The target is bacterial thioredoxin: MSEIQLTDQNFQAEVLDEKTKPVLVDFWAAWCGPCQVQGPIIEQVAKEIGVKAKVGKLDVDANPQTAMAHGVMSIPTLVIYKNGKPVWRVSGLQQKEAILKELEANLN

The starting binder is a nanobody, numbered sequentially along its chain: QLQLVESGGGLVQAGGSMRLSCAASRNIDYGFTGWHRQAPGKQRELVAKIIGGSTDYADSVKGRFTISRDNTKNTVYLQMNSLKVEDTAVYYCAAGDSVTYRLYWGQGTQVTVSS

Computed backbone of the complex, before any changes:
Amino acid sequence: MSEIQLTDQNFQAEVLDEKTKPVLVDFWAAWCGPCQVQGPIIEQVAKEIGVKAKVGKLDVDANPQTAMAHGVMSIPTLVIYKNGKPVWRVSGLQQKEAILKELEANLN
Amino acid sequence: QLQLVESGGGLVQAGGSMRLSCAASRNIDYGFTGWHRQAPGKQRELVAKIIGGSTDYADSVKGRFTISRDNTKNTVYLQMNSLKVEDTAVYYCAAGDSVTYRLYWGQGTQVTVSS
Repeated sequence: MSEIQLTDQNFQAEVLDEKTKPVLVDFWAAWCGPCQVQGPIIEQVAKEIGVKAKVGKLDVDANPQTAMAHGVMSIPTLVIYKNGKPVWRVSGLQQKEAILKELEANLN
Repeated sequence: QLQLVESGGGLVQAGGSMRLSCAASRNIDYGFTGWHRQAPGKQRELVAKIIGGSTDYADSVKGRFTISRDNTKNTVYLQMNSLKVEDTAVYYCAAGDSVTYRLYWGQGTQVTVSS
């Protein structure tokens, strides 16, 4: 429903320990122009997918541990996690329809 | 290949001062530059940053640490004053390129503050 503010402190519990539905994570930073365009799209995805998936955002400047541990080398980067493992990863701006298609493919 | 190399770390007594340097191997258009630190047994935390000419600091270091950048030398500095034992950590510089949106991390420099 609402986007989760993900941090180095809650990423394990909110993303990796989520075993019942997929989790979409938007890795972003305030200084990143394309991230500013991606943000509203992620908000629409969260609204449309509803309770079927979790949607969260992680600021890579404030949360370096998670960004590094998950190999985030450029932004924006989107990752879908299922059962604690990445199942889809893309860098650069993505449209709503592409993100929803991948989330829906991973609903169970 | 952009490389960030930290220097200036070492051993210092509590109350002392130290300046860290982070040299980039080539010039980039900085969208972000900052310093993180990781104390023993702790997670890495942001200490200081520059975004768009504005600086910001973690509460634990405000008034004691100053971040600055010298673009003519492709170097970012962290001036650390009034050092405390709690400031003991490996310090890492970081940069984000505002043209490519790539992220870069240094390998770290140890700062040890003894009482």

Nothing here comes from measurement; every structure and every effect on binding is predicted.

The first mutant changes binder Ile28 to Val, Phe32 to Tyr and Arg102 to Lys. Think of this set as a large downgrade to predicted binding compared with the starting design, which stays the reference. Phe32 in CDR1 originally rests against target Trp31 and Asp61, while binder Arg102 only grazes the target and Ile28 has no steady contact. The added hydroxyl at 32 may be hard to accommodate, but the mutant has no reliable bound structure to check that against.

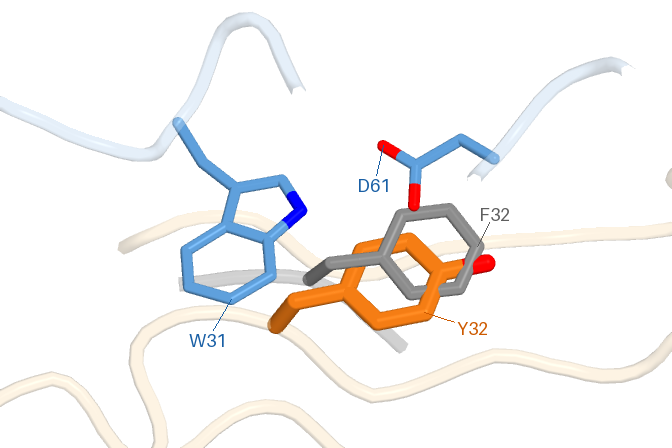
Phe32 to Tyr beside target Trp31 and Asp61, with the old side chain gray, the new one orange and target residues blue. Dashes in these pictures mark polar contacts in a single prediction; some don't hold up in repeat predictions, and the text doesn't count them.

Predicted affinity following Ile51 to Leu, Gly96 to Leu, Asp97 to Pro and Ser98 to Arg in the binder turns out far lower. In the reference, Ile51 of CDR2 leans on target Trp31, and CDR3 positions 96 to 98 skim the same ring. The mutant cannot be placed with confidence. Replacing a glycine and adding a proline next door could reshape CDR3, though no single swap can be blamed.

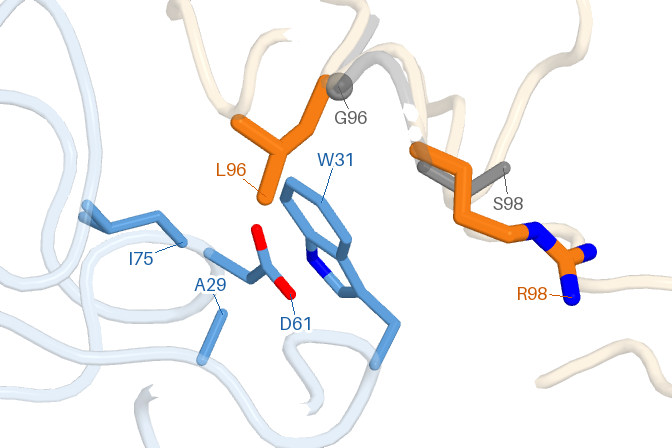
Gly96 to Leu and Ser98 to Arg, laid onto the reference pose near target Trp31, Asp61 and Ile75.

Swapping binder Gly31 to Arg, Phe32 to Leu, Arg102 to Leu and Leu103 to Met is predicted to make a much looser binder. Leu103 normally sits among target Trp31, Val60, Met73 and Ile75, with a backbone-to-backbone hydrogen bond to Met73. Disturbing that hydrophobic fit while also changing CDR1 may be why no convincing complex emerges.

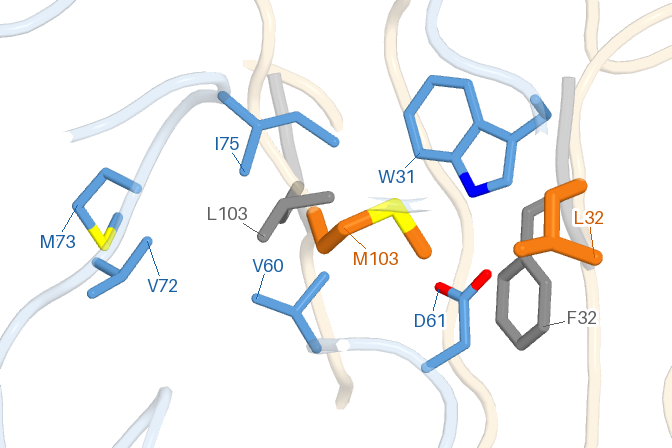
Leu103 to Met and Phe32 to Leu, laid onto the reference pose with target Trp31, Val60, Asp61, Met73 and Ile75.

With Phe32 to Met and Ile51 to Leu, the modelled binder appears to hold the target much less tightly. Both original side chains lie against target Trp31, and the mutant has no dependable binding position. The swaps keep the hydrophobic character, so altered shape around that ring is a possible cause, but their separate effects are unresolved.

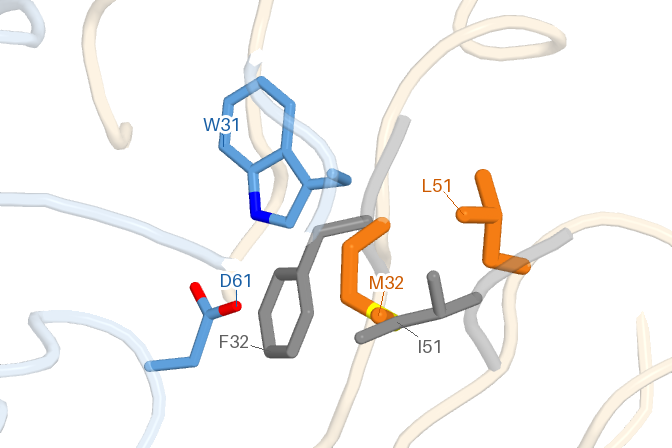
Phe32 to Met and Ile51 to Leu, overlaid on the reference pose beside target Trp31 and Asp61.

The expected effect of binder Gly31 to Met, Ser98 to Tyr and Tyr101 to Met is that binding gets much weaker. Tyr101 in CDR3 covers target Trp31, Cys32, Pro34 and Ile75, and its backbone hydrogen bonds to that of Ile75. Methionine lacks the broad ring that plausibly holds this stretch in place. The other swaps add bulk near target Trp31, however, and without a trustworthy complex they remain suspects too.

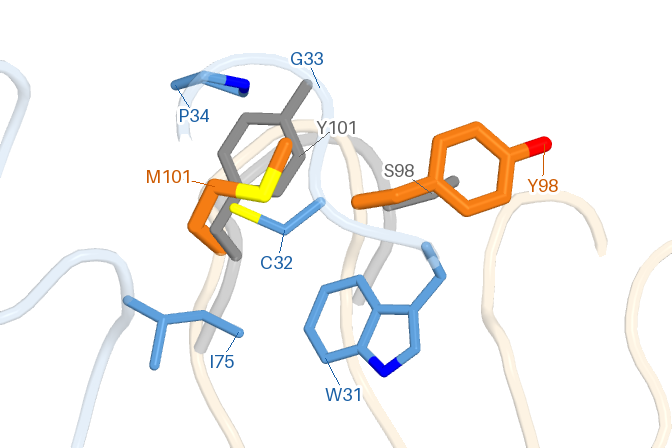
Tyr101 to Met and Ser98 to Tyr near target Trp31, Cys32, Pro34 and Ile75.

Think of binder Phe32 to Met, Thr33 to Leu and Ser54 to Arg as an upgrade to predicted binding. Met32 keeps the contacts that phenylalanine made with target Trp31 and Asp61. Binder positions 33 and 54 have no steady contact before or after, and framework His36 loses its hydrogen bond to the backbone of target Asp61, so the contacts don't explain the gain. Methionine is evidently acceptable at 32 in this setting. All three swaps carry forward in the new reference.

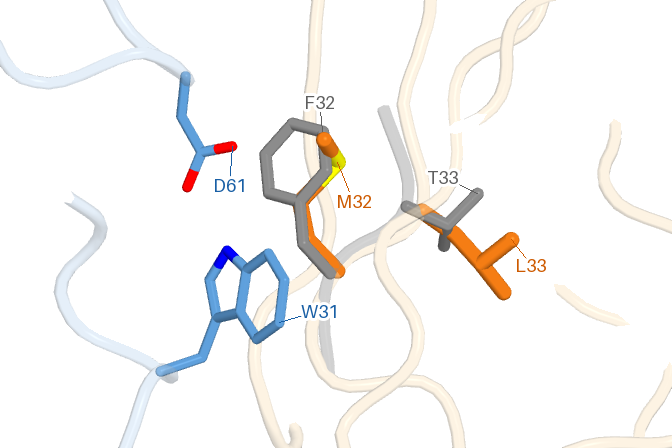
Phe32 to Met and Thr33 to Leu, shown with target Trp31 and Asp61.

Computed affinity following binder Leu33 to Thr, Thr55 to Pro and Leu103 to Ile turns out lower. In the current reference, Leu103 reaches target Trp31, Val60, Val72, Met73 and Ile75. Isoleucine keeps the backbone bond to Met73 but stops packing against Val72 and Met73, perhaps because it branches closer to the backbone. Binder His36 regains its hydrogen bond and Trp105 picks up target Pro64, without making up the difference. Positions 33 and 55 stay off the target but could matter indirectly.

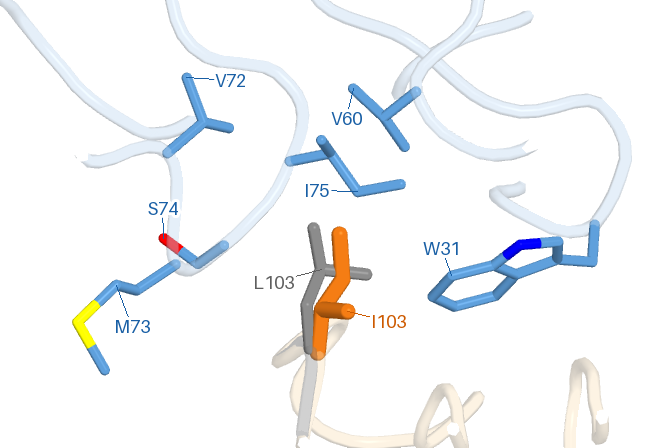
Leu103 to Ile among target Trp31, Val60, Val72, Met73 and Ile75.

Changing binder Gly31 to Asn, Asp97 to Pro and Ser98 to Asn is expected to give a far looser binder than the reference. All three original residues only brush target Trp31, yet the mutant finds no well-defined position on the target. Such light contacts say little about the loss; a change in loop conformation is one possibility.

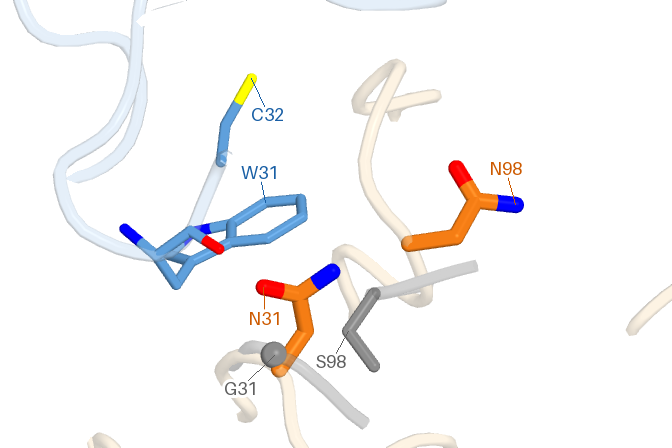
Binder Gly31 to Asn and Ser98 to Asn, laid onto the reference pose by target Trp31 and Cys32.

With Lys49 to Pro, Ile51 to Val, Asp97 to Val and Leu103 to Val, the binder is predicted to bind much less tightly. The valines at 51 and 103 shorten side chains that press on target Trp31. Binder Lys49 only just reaches target Asp61, but proline there could distort the strand leading into the CDR2 loop. These are inferences from the reference, since the mutant's placement is uncertain.

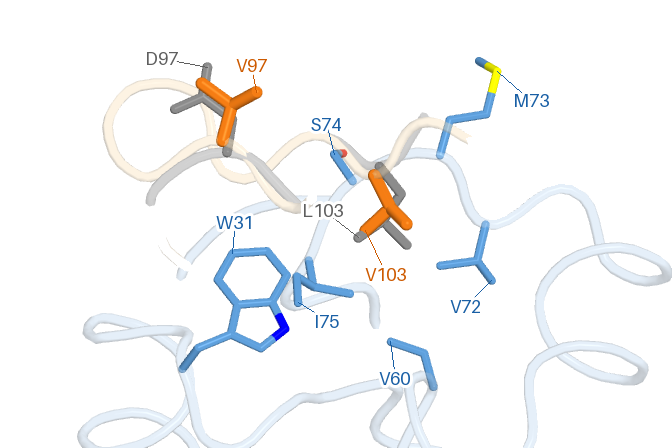
Leu103 to Val and Asp97 to Val with target Trp31, Val60, Val72, Met73 and Ile75.

The modelled effect of binder Met32 to Tyr, Leu33 to Thr, Gly52 to Tyr and Arg102 to Lys is that binding gets much weaker. The nanobody sits differently on the target. Position 32 leaves target Trp31 and Asp61 for Met68, while binder Tyr52 lands on target Val60, Ala67, Val72 and Met73 and hydrogen bonds to the Val72 backbone. That is largely the patch binder Leu103 occupies in the reference, so these contacts probably replace a better arrangement.

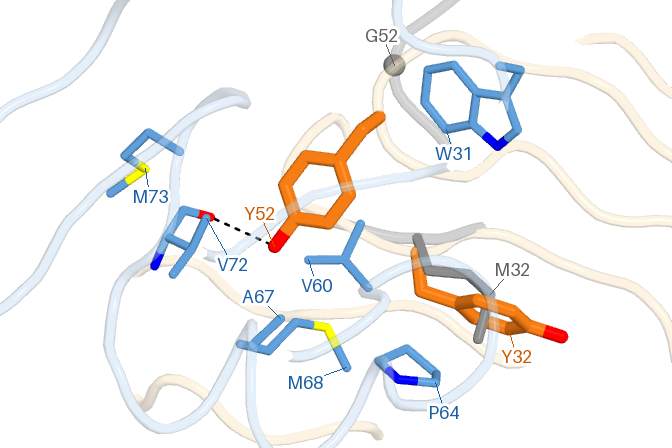
Gly52 to Tyr and Met32 to Tyr, with the old binder laid onto the new pose near target Val60, Ala67, Met68, Val72 and Met73.

Think of binder Gly52 to Arg, Arg54 to Glu, Thr55 to Pro and Leu103 to Ser as a major downgrade to predicted binding. Ser103 retains the backbone bond to target Met73 but none of leucine's packing, and Arg52 merely skims target Ala30 and Trp31. Elsewhere, binder His36 and Gln43 gain hydrogen bonds to target Asp61 and Gln9 respectively, and binder Lys49 forms a salt bridge with Asp61. A reasonable reading is that these polar gains cannot replace the buried hydrophobic surface at 103.

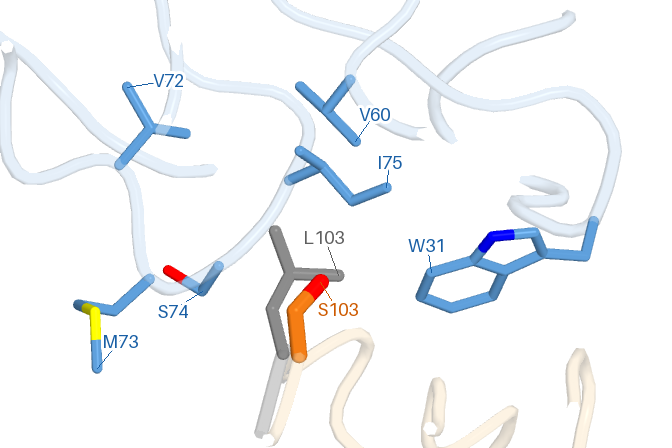
Leu103 to Ser facing target Trp31, Val60, Val72, Met73 and Ile75.

Predicted affinity following binder Ile51 to Leu and Gly96 to Val turns out far lower. Both positions border target Trp31, Ile51 closely and Gly96 lightly, and the mutant yields no credible complex. There may be no room for a branched side chain at 96, or CDR3 may need glycine's backbone freedom, although this pair doesn't isolate either swap.

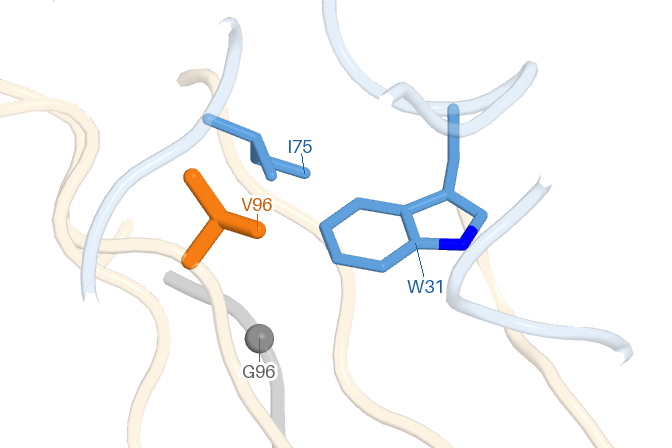
Gly96 to Val next to target Trp31 and Ile75.

Taking binder Gly31 to Leu, Gly96 to Leu, Asp97 to Val and Tyr101 to Thr makes for a much looser binder in the prediction. The first three swaps put hydrophobic groups where the reference scarcely meets target Trp31, and threonine is probably too small to span the surface from target Cys32 and Pro34 to Ile75 as tyrosine does. No clear binding mode results, so crowding and lost coverage are both plausible.

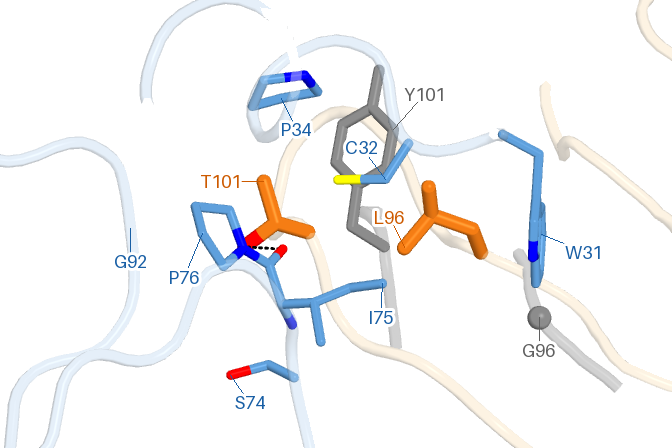
Tyr101 to Thr and Gly96 to Leu around target Trp31, Cys32, Pro34 and Ile75.

With Ile51 to Leu, Gly52 to Tyr, Thr55 to Pro and Ser98 to Ala, the modelled binder appears to grip the target more tightly. Where Gly52 had no steady contact, tyrosine now lies against target Trp31 and hydrogen bonds to the backbone of target Ala30. Leu51 keeps its packing on Trp31, Ala98 still only grazes it, and Pro55 stays clear. Tyr52 is the most visible explanation, though it isn't tested alone. Leu51 and Met32 now coexist, so their earlier poor showing together seems to depend on context. This mutant becomes the reference.

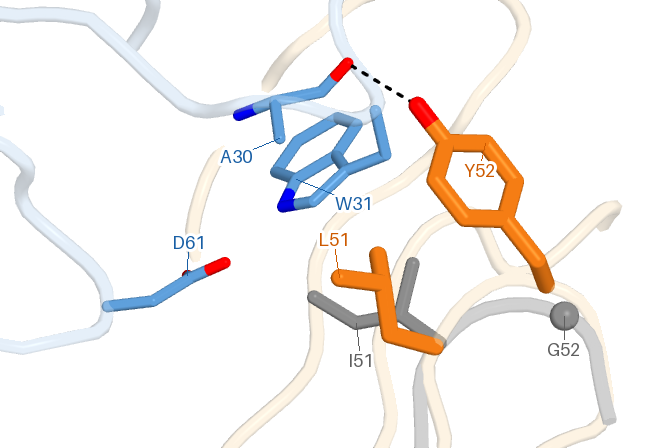
Ile51 to Leu and Gly52 to Tyr with target Ala30, Trp31 and Asp61.

The expected effect of binder Gly96 to His and Ala98 to Thr is that binding gets far weaker. Both small residues sit at the fringe of target Trp31, and once they are enlarged the binder can't be reliably positioned. Leucine, valine and histidine at 96 have each accompanied a large loss, which suggests a need for glycine, though other swaps were always present.

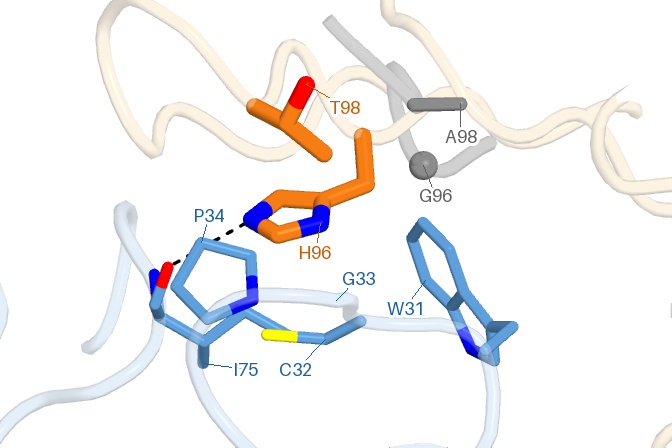
Gly96 to His and Ala98 to Thr near target Trp31, Cys32, Pro34 and Ile75.

Think of binder Leu51 to Met and Val99 to Thr as an upgrade to computed binding. Met51 keeps the contact with target Trp31 and extends to Ala30, as might be expected of a longer, more flexible side chain. Nearby, binder Lys49 now rests against target Asp61 and forms a salt bridge with it. Position 99 has no steady contact either way, which points toward Met51 without proving it. Both swaps are kept.

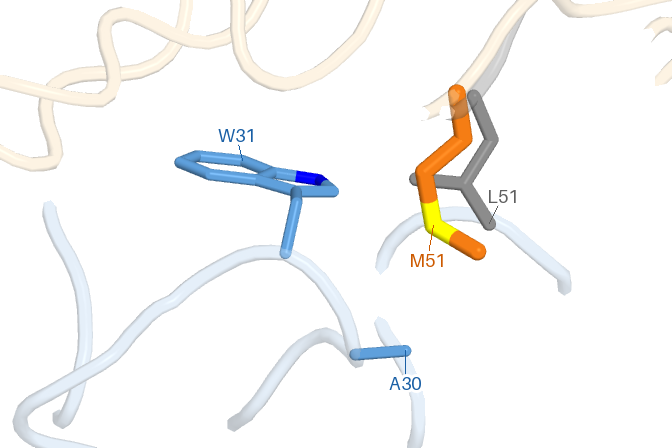
Leu51 to Met beside target Ala30 and Trp31.

The best design overall carries Met32, Leu33, Met51, Tyr52, Arg54, Pro55, Ala98 and Thr99, has a confidently modelled interface, and is predicted to bind far better than the start. Its sequence is: QLQLVESGGGLVQAGGSMRLSCAASRNIDYGMLGWHRQAPGKQRELVAKIMYGRPDYADSVKGRFTISRDNTKNTVYLQMNSLKVEDTAVYYCAAGDATTYRLYWGQGTQVTVSS

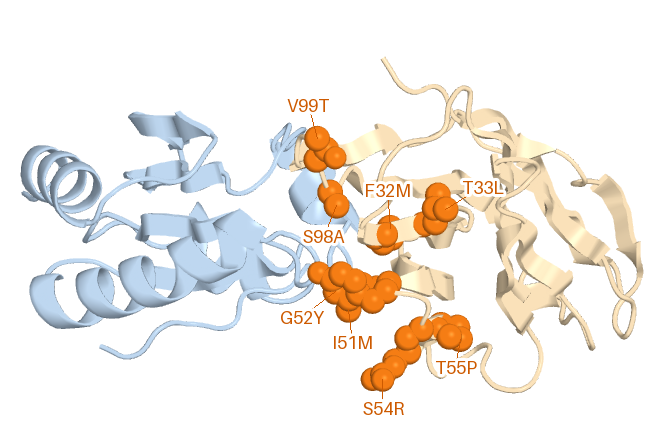
The whole final complex, with the target pale blue, the binder pale orange and side chains that differ from the start as orange spheres.

Against this thioredoxin, the predictions favor surrounding target Trp31 with hydrophobic and aromatic side chains: methionine at binder 32 and 51, and tyrosine at 52, whose hydrogen bond goes to the Trp31 backbone in the final model. In CDR3 they favor Tyr101 over target Cys32, Pro34 and Ile75, and Leu103 in the patch around target Val60, Val72 and Met73, with backbone hydrogen bonds to Ile75 and Met73 respectively. Binder Lys49 supplies a positive charge for target Asp61, while framework His36, Gln43, Arg44 and Trp105 cover the target helix bearing Pro64, Gln65 and Met68.

The predictions disfavor mutants that replace binder Leu103 or Tyr101, enlarge Gly31 or Gly96, put proline or valine at 97, or put tyrosine at 32. Those swaps always came with others, so treat them as patterns and not as isolated effects. Above all, the models argue against giving up the central hydrophobic packing in exchange for polar contacts around its edge.